# Mutating a minibinder against an FCP1 homology domain

The starting design was a helical minibinder of 69 residues, docked through its first and third helices against an FCP1 homology domain-containing protein from unclassified Bacillota. All structures and binding effects described here were computed, and none was tested by experiment.

Target sequence: MINNIIFLDIDGVLNSDKYFSSIEDKEDTYTDPVAKLLLDIDMTKVKLLLKVVRISHAKIVISSTWRRMKLYPSIKEALINIGLPIVGETPFLEGQRGEEIRAYLADNQVDNFCIIDDEVFKDYQELEDNLIKTNFYQDGLTKEHANEVVKRLSK

Starting binder: MVKKRIKKITKRSLLRLVEKFVEEYSDEDFEEILKLLYKDVKEKYGDDPEIVNKLDEAVAKYLYLYYYA

Modelled complex:
Amino acid sequence: MINNIIFLDIDGVLNSDKYFSSIEDKEDTYTDPVAKLLLDIDMTKVKLLLKVVRISHAKIVISSTWRRMKLYPSIKEALINIGLPIVGETPFLEGQRGEEIRAYLADNQVDNFCIIDDEVFKDYQELEDNLIKTNFYQDGLTKEHANEVVKRLSK
Amino acid sequence: MVKKRIKKITKRSLLRLVEKFVEEYSDEDFEEILKLLYKDVKEKYGDDPEIVNKLDEAVAKYLYLYYYA
């Protein structure tokens, strides 16, 4: 069995500044803190990601700062219930994203992987070859990004 | 100087900025991180009361999301 991993950022991938502008007034209508935080996730991007994981037989490892939030376990559960195959998180190494991903790779069986992130961290170095870079100030995850992930994970 | 459109920063963009400052300046006390953050926002966006209020709200949301202070 080939173990395909997507290291997933959330901000700038499953949301965008454009998305937040479209929902800014709606944030005040929610009282449930989990529902309120889930509003920060663009479900059209989740749907796109669901197609990618199904085609590529991929699992998701969360690399996002969201994994540090107090409500993260509830958010993780909600995303799993929607169908995202989240199998873990990168360890926290003071936000050094490249080192956090390398630590996961050193301790886990990963045959193939992509990184979906809207930033190019200084410590990515060779990991940039695995990066599908999105843009928080545009659309976040696009169909074109998703197609590229599928292509890279099929090798 | 070209002024075609003023891009409005969202509360969520400011929350992201709070998160980046905490990560970047992780060796500093939170109070000191806030001083740096408010200075940076003032330098980039001026003393616009709307932006300052949004930043206040973003800081409060950050504390709620990551702490129970």
């Amino acid at each position: 069995m080939i173990n395909n991993i997507i290291f997933l950022d959330i901000d700038g991938v499953l949301n965008s500044d454009k998305y937040f502008s479209s929902i800014e007034d709606k944030e005040d209508t929610y009282t449930d803190p989990v529902a309120k935080l889930l509003l920060d996730i663009d479900m059209t991007k989740v749907k796109l990601l669901l197609k990618v994981v199904r085609i590529s037989h991929a699992k998701i490892v969360i690399s996002s700062t969201w994994r540090r939030m107090k409500l993260y376990p509830s958010i993780k559960e909600a995303l799993i219930n929607i169908g995202l195959p989240i199998v873990g998180e990168t360890p926290f190494l003071e936000g050094q994203r490249g080192e956090e991903i390398r630590a996961y790779l050193a301790d886990n069986q990963v045959d193939n992987f992509c990184i979906i992130d809207d930033e190019v961290f200084k410590d990515y170095q060779e990991l940039e070859d695995n990066l599908i870079k999105t843009n928080f100030y545009q659309d976040g995850l696009t169909k074109e990004h998703a197609n590229e992930v599928v292509k890279r994970l099929s090798k | 100087m070209v002024k075609k459109r003023i891009k409005k920063i969202t509360k969520r963009s400011l929350l992201r900025l709070v998160e980046k400052f905490v990560e970047e300046y992780s060796d500093e006390d939170f109070e000191e991180i806030l001083k740096l953050l408010y200075k940076d926002v003032k330098e980039k966006y001026g003393d616009d009361p709307e932006i300052v209020n949004k930043l206040d709200e973003a800081v409060a949301k950050y504390l709620y999301l990551y702490y129970y202070a």

Below, residues belong to the binder unless assigned to the target. Helix 1 faced an acidic surface, where Arg12, Arg16 and Lys20 formed salt bridges. On helix 3, Leu65 and Tyr66 lay against the target's Arg68 to Lys70 stretch.

## Trial 1: Arg16 to Glu, Leu65 to Arg

Arg16 had paired with target Asp118 and Glu119, while Leu65 rested on target Leu37 and Met69. The variant scored below the start and could not be placed reliably. An acid among acids and a charge on a nonpolar patch were both plausible causes.

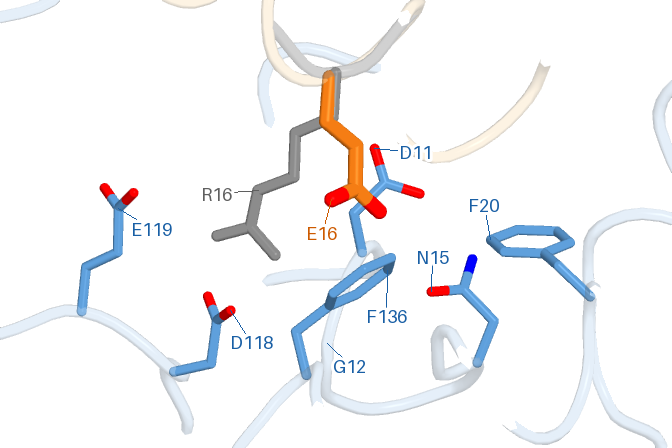
Arg16 to Glu, overlaid on the earlier pose near target Asp118 and Glu119, with the old side chain gray, the new orange and target residues blue. Here and below, any dashes link polar atoms that lie close in one sampled model; the discussion ignores those that don't recur across predictions.

## Trial 2: Lys11 to Arg, Arg16 to Tyr, Leu17 to Ile

Lys11 had grazed target Glu24, Arg16 bridged to target Asp118 and Glu119, and Leu17 had no steady partner. The combination was predicted to be highly advantageous and became the best design so far.

Tyr16 hydrogen-bonded to target Asp118 and nestled against target Asp11, Phe136 and Tyr137. Arg11 paired with target Glu27, and Ile17 brushed target Tyr137. Tyrosine's ring and hydroxyl probably suited this mixed aromatic and acidic site, though its contribution was not isolated.

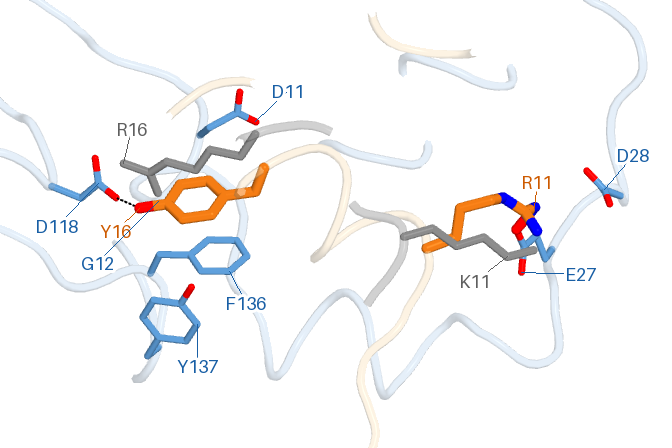
Arg16 to Tyr and Lys11 to Arg, with target Glu27, Asp118, Phe136 and Tyr137.

## Trial 3: Glu23 to Asp, Leu65 to Asn

Glu23 had touched target Thr65 and paired with target Arg97; Leu65 covered target Leu37 and Met69. These mutations were computed to be unfavorable. Asp23 lost those partners but stayed near the like charge of target Glu119, and Asn65 lost target Leu37. Shorter reach at 23 or added polarity at 65 could have been responsible.

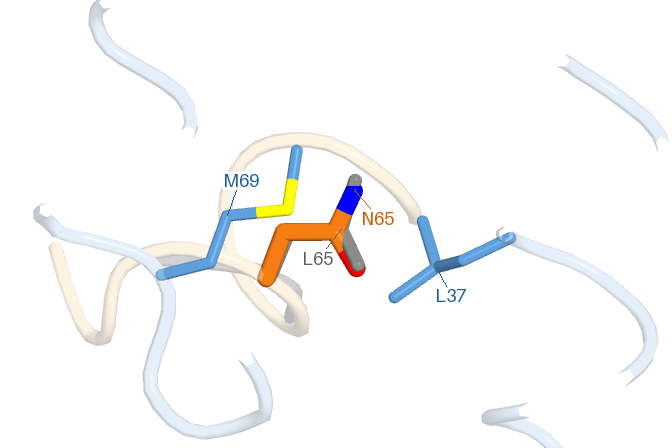
Leu65 to Asn beside target Leu37 and Met69.

## Trial 4: Arg11 to Gln, Arg12 to Val

Arg11 had paired with target Glu27. Arg12 lay along target Phe20 and Ile23 and bridged to target Asp40. The variant came out far behind in the prediction, with no dependable binding orientation. Removing neighboring positive charges probably cost attraction to this acidic region.

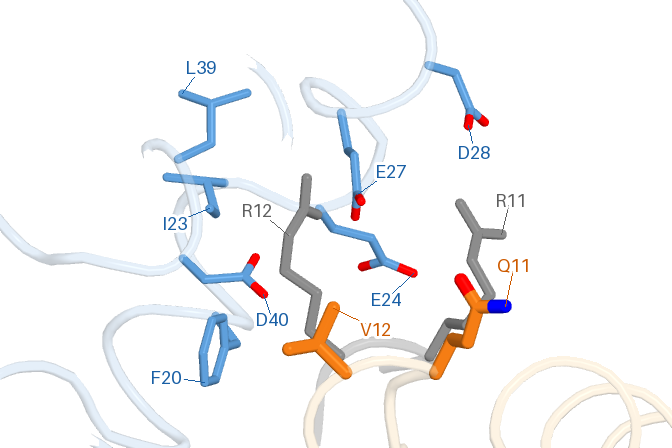
Arg12 to Val and Arg11 to Gln, with target Phe20, Glu27 and Asp40.

## Trial 5: Arg11 to Lys, Arg12 to Lys

The same arginines, partners of target Glu27 and Asp40, now became lysines. This was predicted to be tolerated, without a gain, and the arginines stayed. Lys11 made no lasting contact, but Lys12 reached both acids and still lay along target Phe20 and Ile23. A long, positive side chain apparently sufficed at 12.

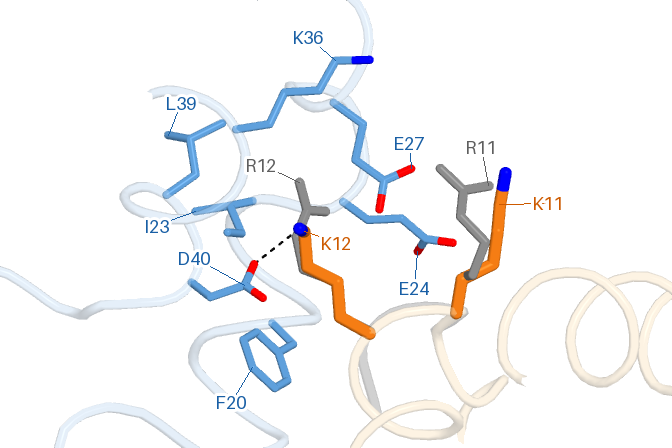
Arg12 to Lys and Arg11 to Lys, with target Phe20, Ile23, Glu27 and Asp40.

## Trial 6: Leu37 to Val, Lys42 to Ala

Both residues sat on helix 2, without steady target contacts. The variant scored above the best design so far, and both mutations were carried forward. Neither new residue engaged the target, so the contacts did not explain the gain.

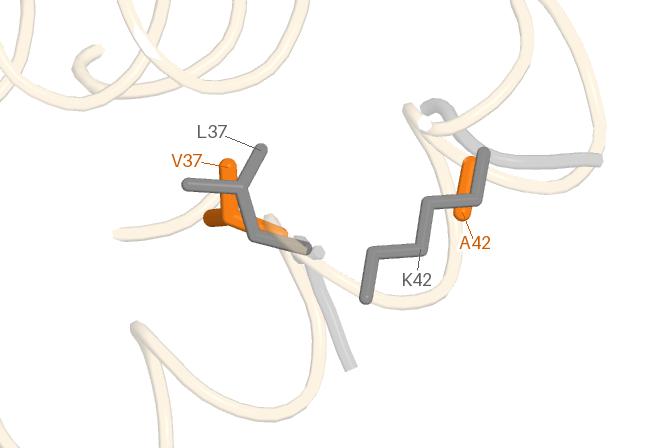
Leu37 to Val and Lys42 to Ala, with no target residue near enough to draw.

## Trial 7: Tyr16 to Arg, Leu65 to Ile

Tyr16 had contacted target Asp11, Asp118, Phe136 and Tyr137, and Leu65 met target Leu37 and Met69. The pair was expected to hurt greatly. Arg16 regained its original salt bridges but lost target Asp11 and Tyr137, while Ile65 lost target Leu37. Charge pairing seemingly could not make up for the lost packing.

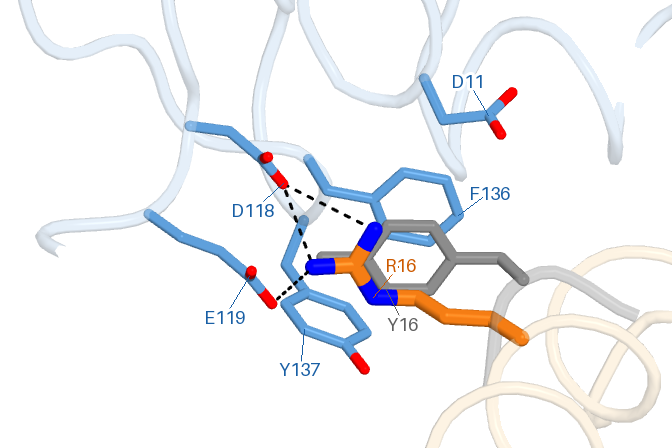
Tyr16 to Arg among target Asp118, Glu119, Phe136 and Tyr137.

## Trial 8: Arg12 to His, Ala69 to Phe

Arg12 had bridged to target Glu27 and Asp40, and the terminal Ala69 touched target Lys70 and Leu71. The mutations were predicted to be damaging. His12 retained only target Phe20, and Phe69 only target Lys70. Histidine, shorter and mostly neutral, was probably a poor stand-in for arginine, although Phe69 may have contributed.

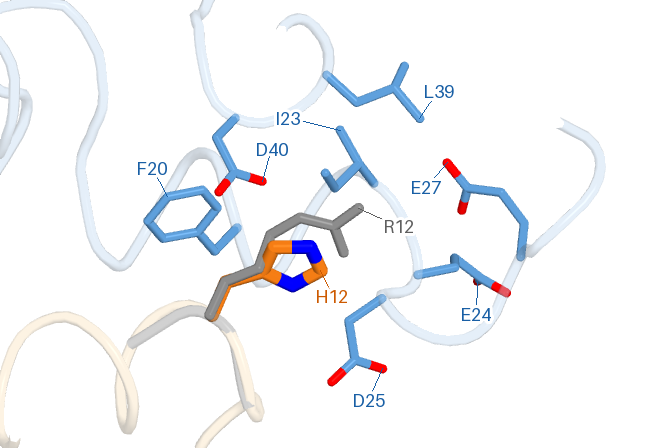
Arg12 to His near target Phe20, Glu27 and Asp40.

## Trial 9: Ser13 to Leu, Leu65 to Ile

Ser13 had hydrogen-bonded to target Asp17, and Leu65 sat on target Leu37 and Met69. This design came out behind in the prediction. Leu13 traded the hydrogen bond for packing that extended to target Tyr137, while Ile65 kept leucine's partners. The missing bond or isoleucine's different branching may have mattered.

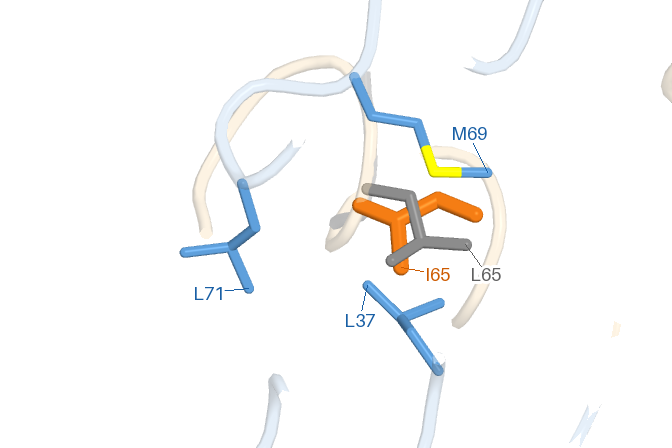
Leu65 to Ile beside target Leu37, Met69 and Leu71.

## Trial 10: Glu19 to Tyr, Glu23 to Asp, Ala69 to Tyr

Glu19 had lain near target Asp11, Glu23 paired with target Arg97, and Ala69 touched target Lys70 and Leu71. The set was computed to be strongly unfavorable. Tyr19 met target Asp11 and Met69, Asp23 kept the salt bridge, and Tyr69 had no stable contact. These changes did not readily explain so large a drop.

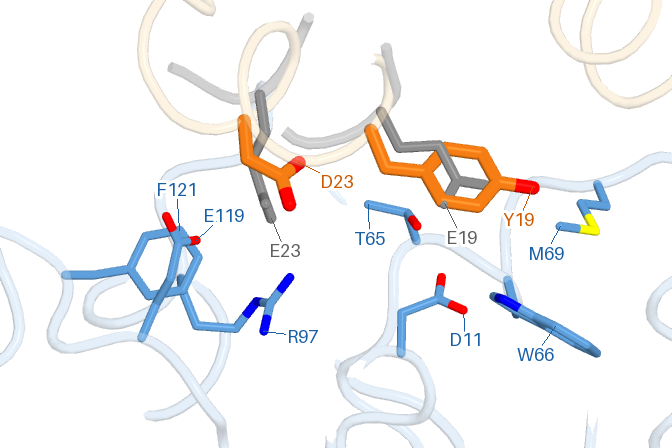
Glu23 to Asp and Glu19 to Tyr, with target Asp11, Met69 and Arg97.

## Trial 11: Glu19 to Lys, Glu24 to Arg

Glu19 still sat near the like charge of target Asp11, and Glu24 skimmed target Lys122. The reversals were expected to help, and both entered the best design so far. Lys19 formed a salt bridge with target Asp11, as did Arg24 with target Glu119. Better charge matching along helix 1 was the likely reason, though neither mutation was tried alone.

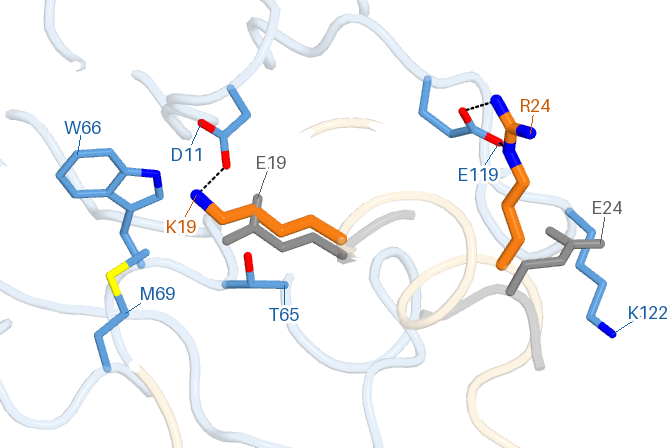
Glu19 to Lys and Glu24 to Arg, with target Asp11, Glu119 and Lys122.

## Trial 12: Arg11 to Met, Lys20 to Arg, Ser26 to Gln

Arg11 by now lacked a steady partner, Lys20 paired with target Asp9 and Asp118, and Ser26 bonded to the backbone of target Glu94. The variant scored about level and was not kept. Arg20 added a bridge to target Asp117 but approached the positive target Arg97, while Met11 and Gln26 made only glancing contacts. Gains and losses may have cancelled.

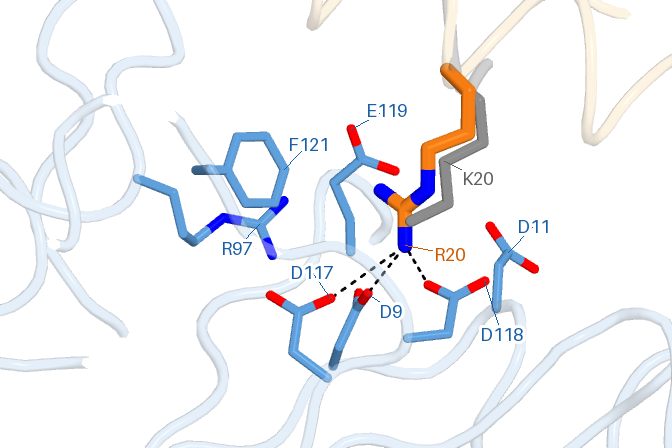
Lys20 to Arg among target Asp9, Arg97, Asp117 and Asp118.

## Trial 13: Ser13 to Tyr, Leu65 to Val

Ser13 had bonded to target Asp17, and Leu65 leaned on target Leu37 and Met69. The result scored below the best design so far. Val65 kept those contacts, but Tyr13 lost the hydrogen bond and touched target Tyr137, which Tyr16 no longer did. Bulk at 13 may have crowded Tyr16, one helical turn away.

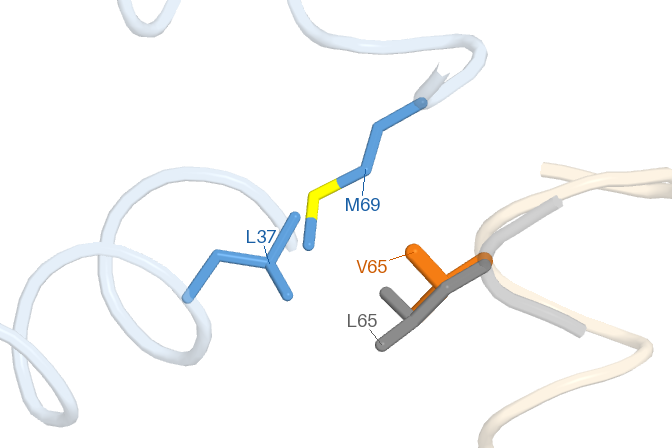
Leu65 to Val beside target Leu37 and Met69.

## Trial 14: Tyr16 to Leu, Tyr67 to Ser

Tyr16 had bonded to target Asp118 beside target Phe136 and Tyr137, whereas Tyr67 only grazed target Lys70. The pair was predicted to be severely damaging. Leu16 touched target Asp11, Phe20 and Phe136 but lost target Asp118 and Tyr137; Ser67 remained marginal. This suggested that nonpolar bulk could not replace the ring and hydroxyl at 16.

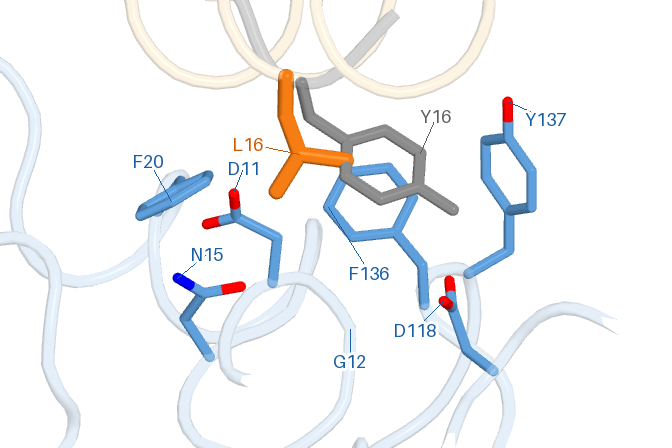
Tyr16 to Leu among target Phe20, Asp118, Phe136 and Tyr137.

## Trial 15: Arg12 to Lys, Lys19 to Arg, Lys61 to His

Arg12 and Lys19 had paired with target Asp40 and Asp11 respectively, and Lys61 brushed target Glu27. The mutations were computed to be roughly neutral and were not retained. Both bridges survived, Arg19 also met target Thr65 and Trp66, and His61 had no regular partner. Either long basic residue seemed to serve at 12 and 19.

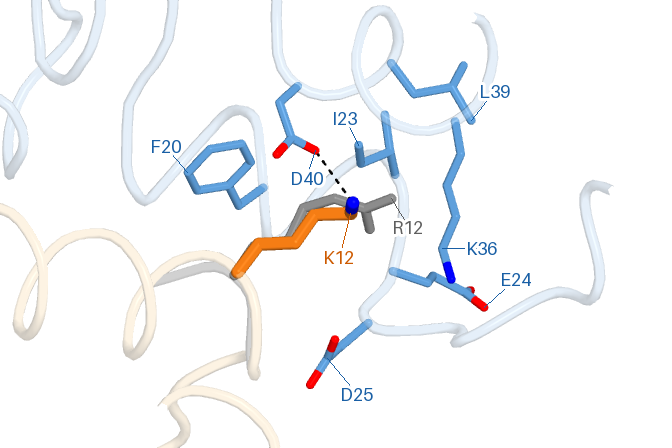
Arg12 to Lys near target Phe20, Ile23 and Asp40.

## Trial 16: Thr10 to Tyr, Arg12 to Tyr, Lys54 to Asn

Thr10 and, faintly, Lys54 had touched target Glu24, while Arg12 spanned target Phe20, Ile23 and Asp40. In the prediction, this variant fell far behind. Tyr10 met target Ser21 and Glu24, and Asn54 disengaged. Tyr12 kept target Phe20 and hydrogen-bonded to target Glu27 but lacked the salt bridge, again suggesting that charge mattered at 12.

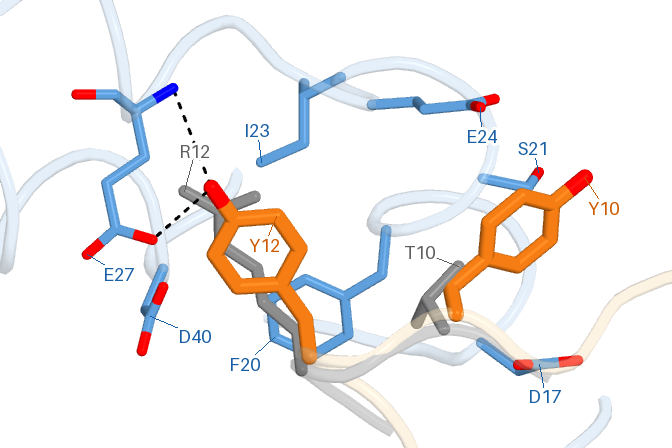
Arg12 to Tyr and Thr10 to Tyr, with target Phe20, Ser21, Glu27 and Asp40.

## Trial 17: Tyr16 to Leu, Tyr66 to Ser

Tyr16 had hydrogen-bonded to target Asp118. Tyr66 bonded to target Thr65 and lay against target Arg68 and Met69. Replacing both was expected to hurt badly. Leu16 again lost target Asp118 and Tyr137, Ser66 held no steady contact, and the binder shifted, separating Lys19 from target Asp11. The tyrosines may each have anchored a helix.

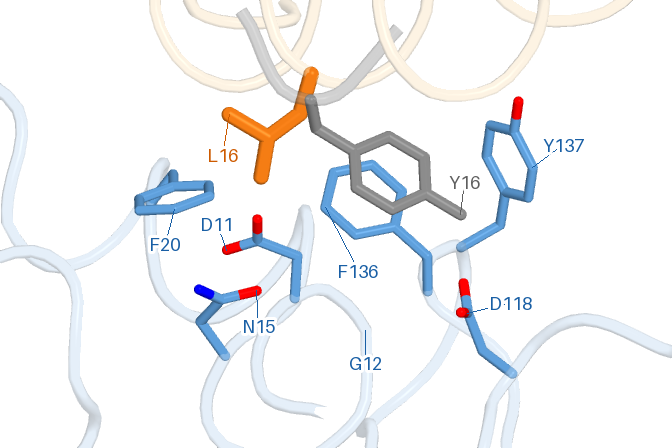
Tyr16 to Leu near target Asp11, Asp118, Phe136 and Tyr137.

## Trial 18: Lys19 to Arg, Glu23 to Leu

Lys19 had paired with target Asp11, while Glu23 bonded to target Thr65 and bridged to target Arg97. The variant scored far below the best design so far. Arg19 kept its bridge and added target Asp40. Leu23 rested on target Thr65 and Met69 without glutamate's polar links. Since Arg19 had been tolerated in trial 15, losing Glu23 was the likelier cause.

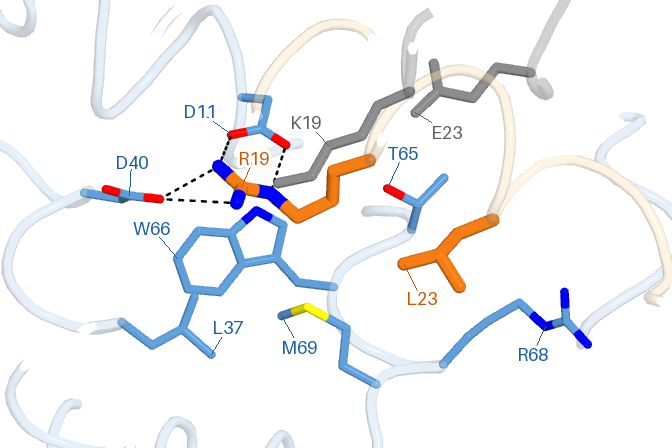
Lys19 to Arg and Glu23 to Leu, with target Asp11, Asp40, Thr65 and Met69.

## The final design and what the target wants

The best design came from trial 11 and scored far above the start, with a confidently predicted interface. It carried Arg11, Tyr16 and Ile17 from trial 2, Val37 and Ala42 from trial 6, and Lys19 and Arg24.

Final binder: MVKKRIKKITRRSLLYIVKKFVERYSDEDFEEILKLVYKDVAEKYGDDPEIVNKLDEAVAKYLYLYYYA

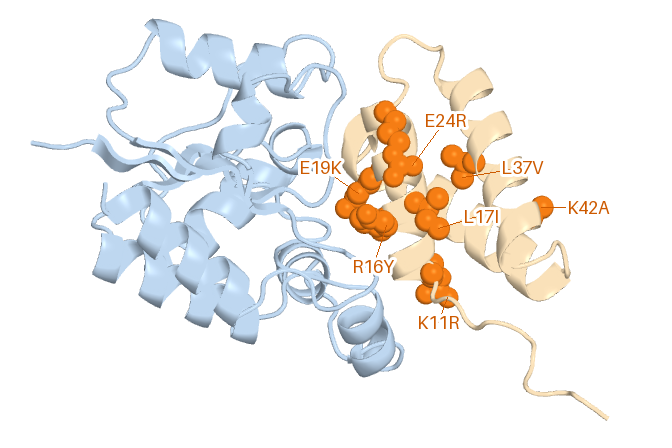
The final complex, with the target pale blue, the binder pale orange and side chains that differ from the start as orange spheres.

The predictions favored a largely positive helix 1 facing the target's acids: arginine or lysine at 12 for target Asp40, at 19 for target Asp11 and at 20 for target Asp9 and Asp118, with arginine at 24 for target Glu119. Among these charges, they preferred tyrosine at 16, linking target Asp118 with the nearby aromatic rings, a small hydrogen-bonding serine at 13, and glutamate at 23 opposite target Arg97. On helix 3, they favored leucine at 65 against target Leu37 and Met69, and tyrosine at 66 against target Thr65.

Designs were predicted to fare worse when they removed the charge at 12, enlarged 13 or 69, shortened or neutralized 23, or replaced Tyr16, Leu65 or Tyr66. Because every trial combined mutations, these preferences for single positions remained inferences.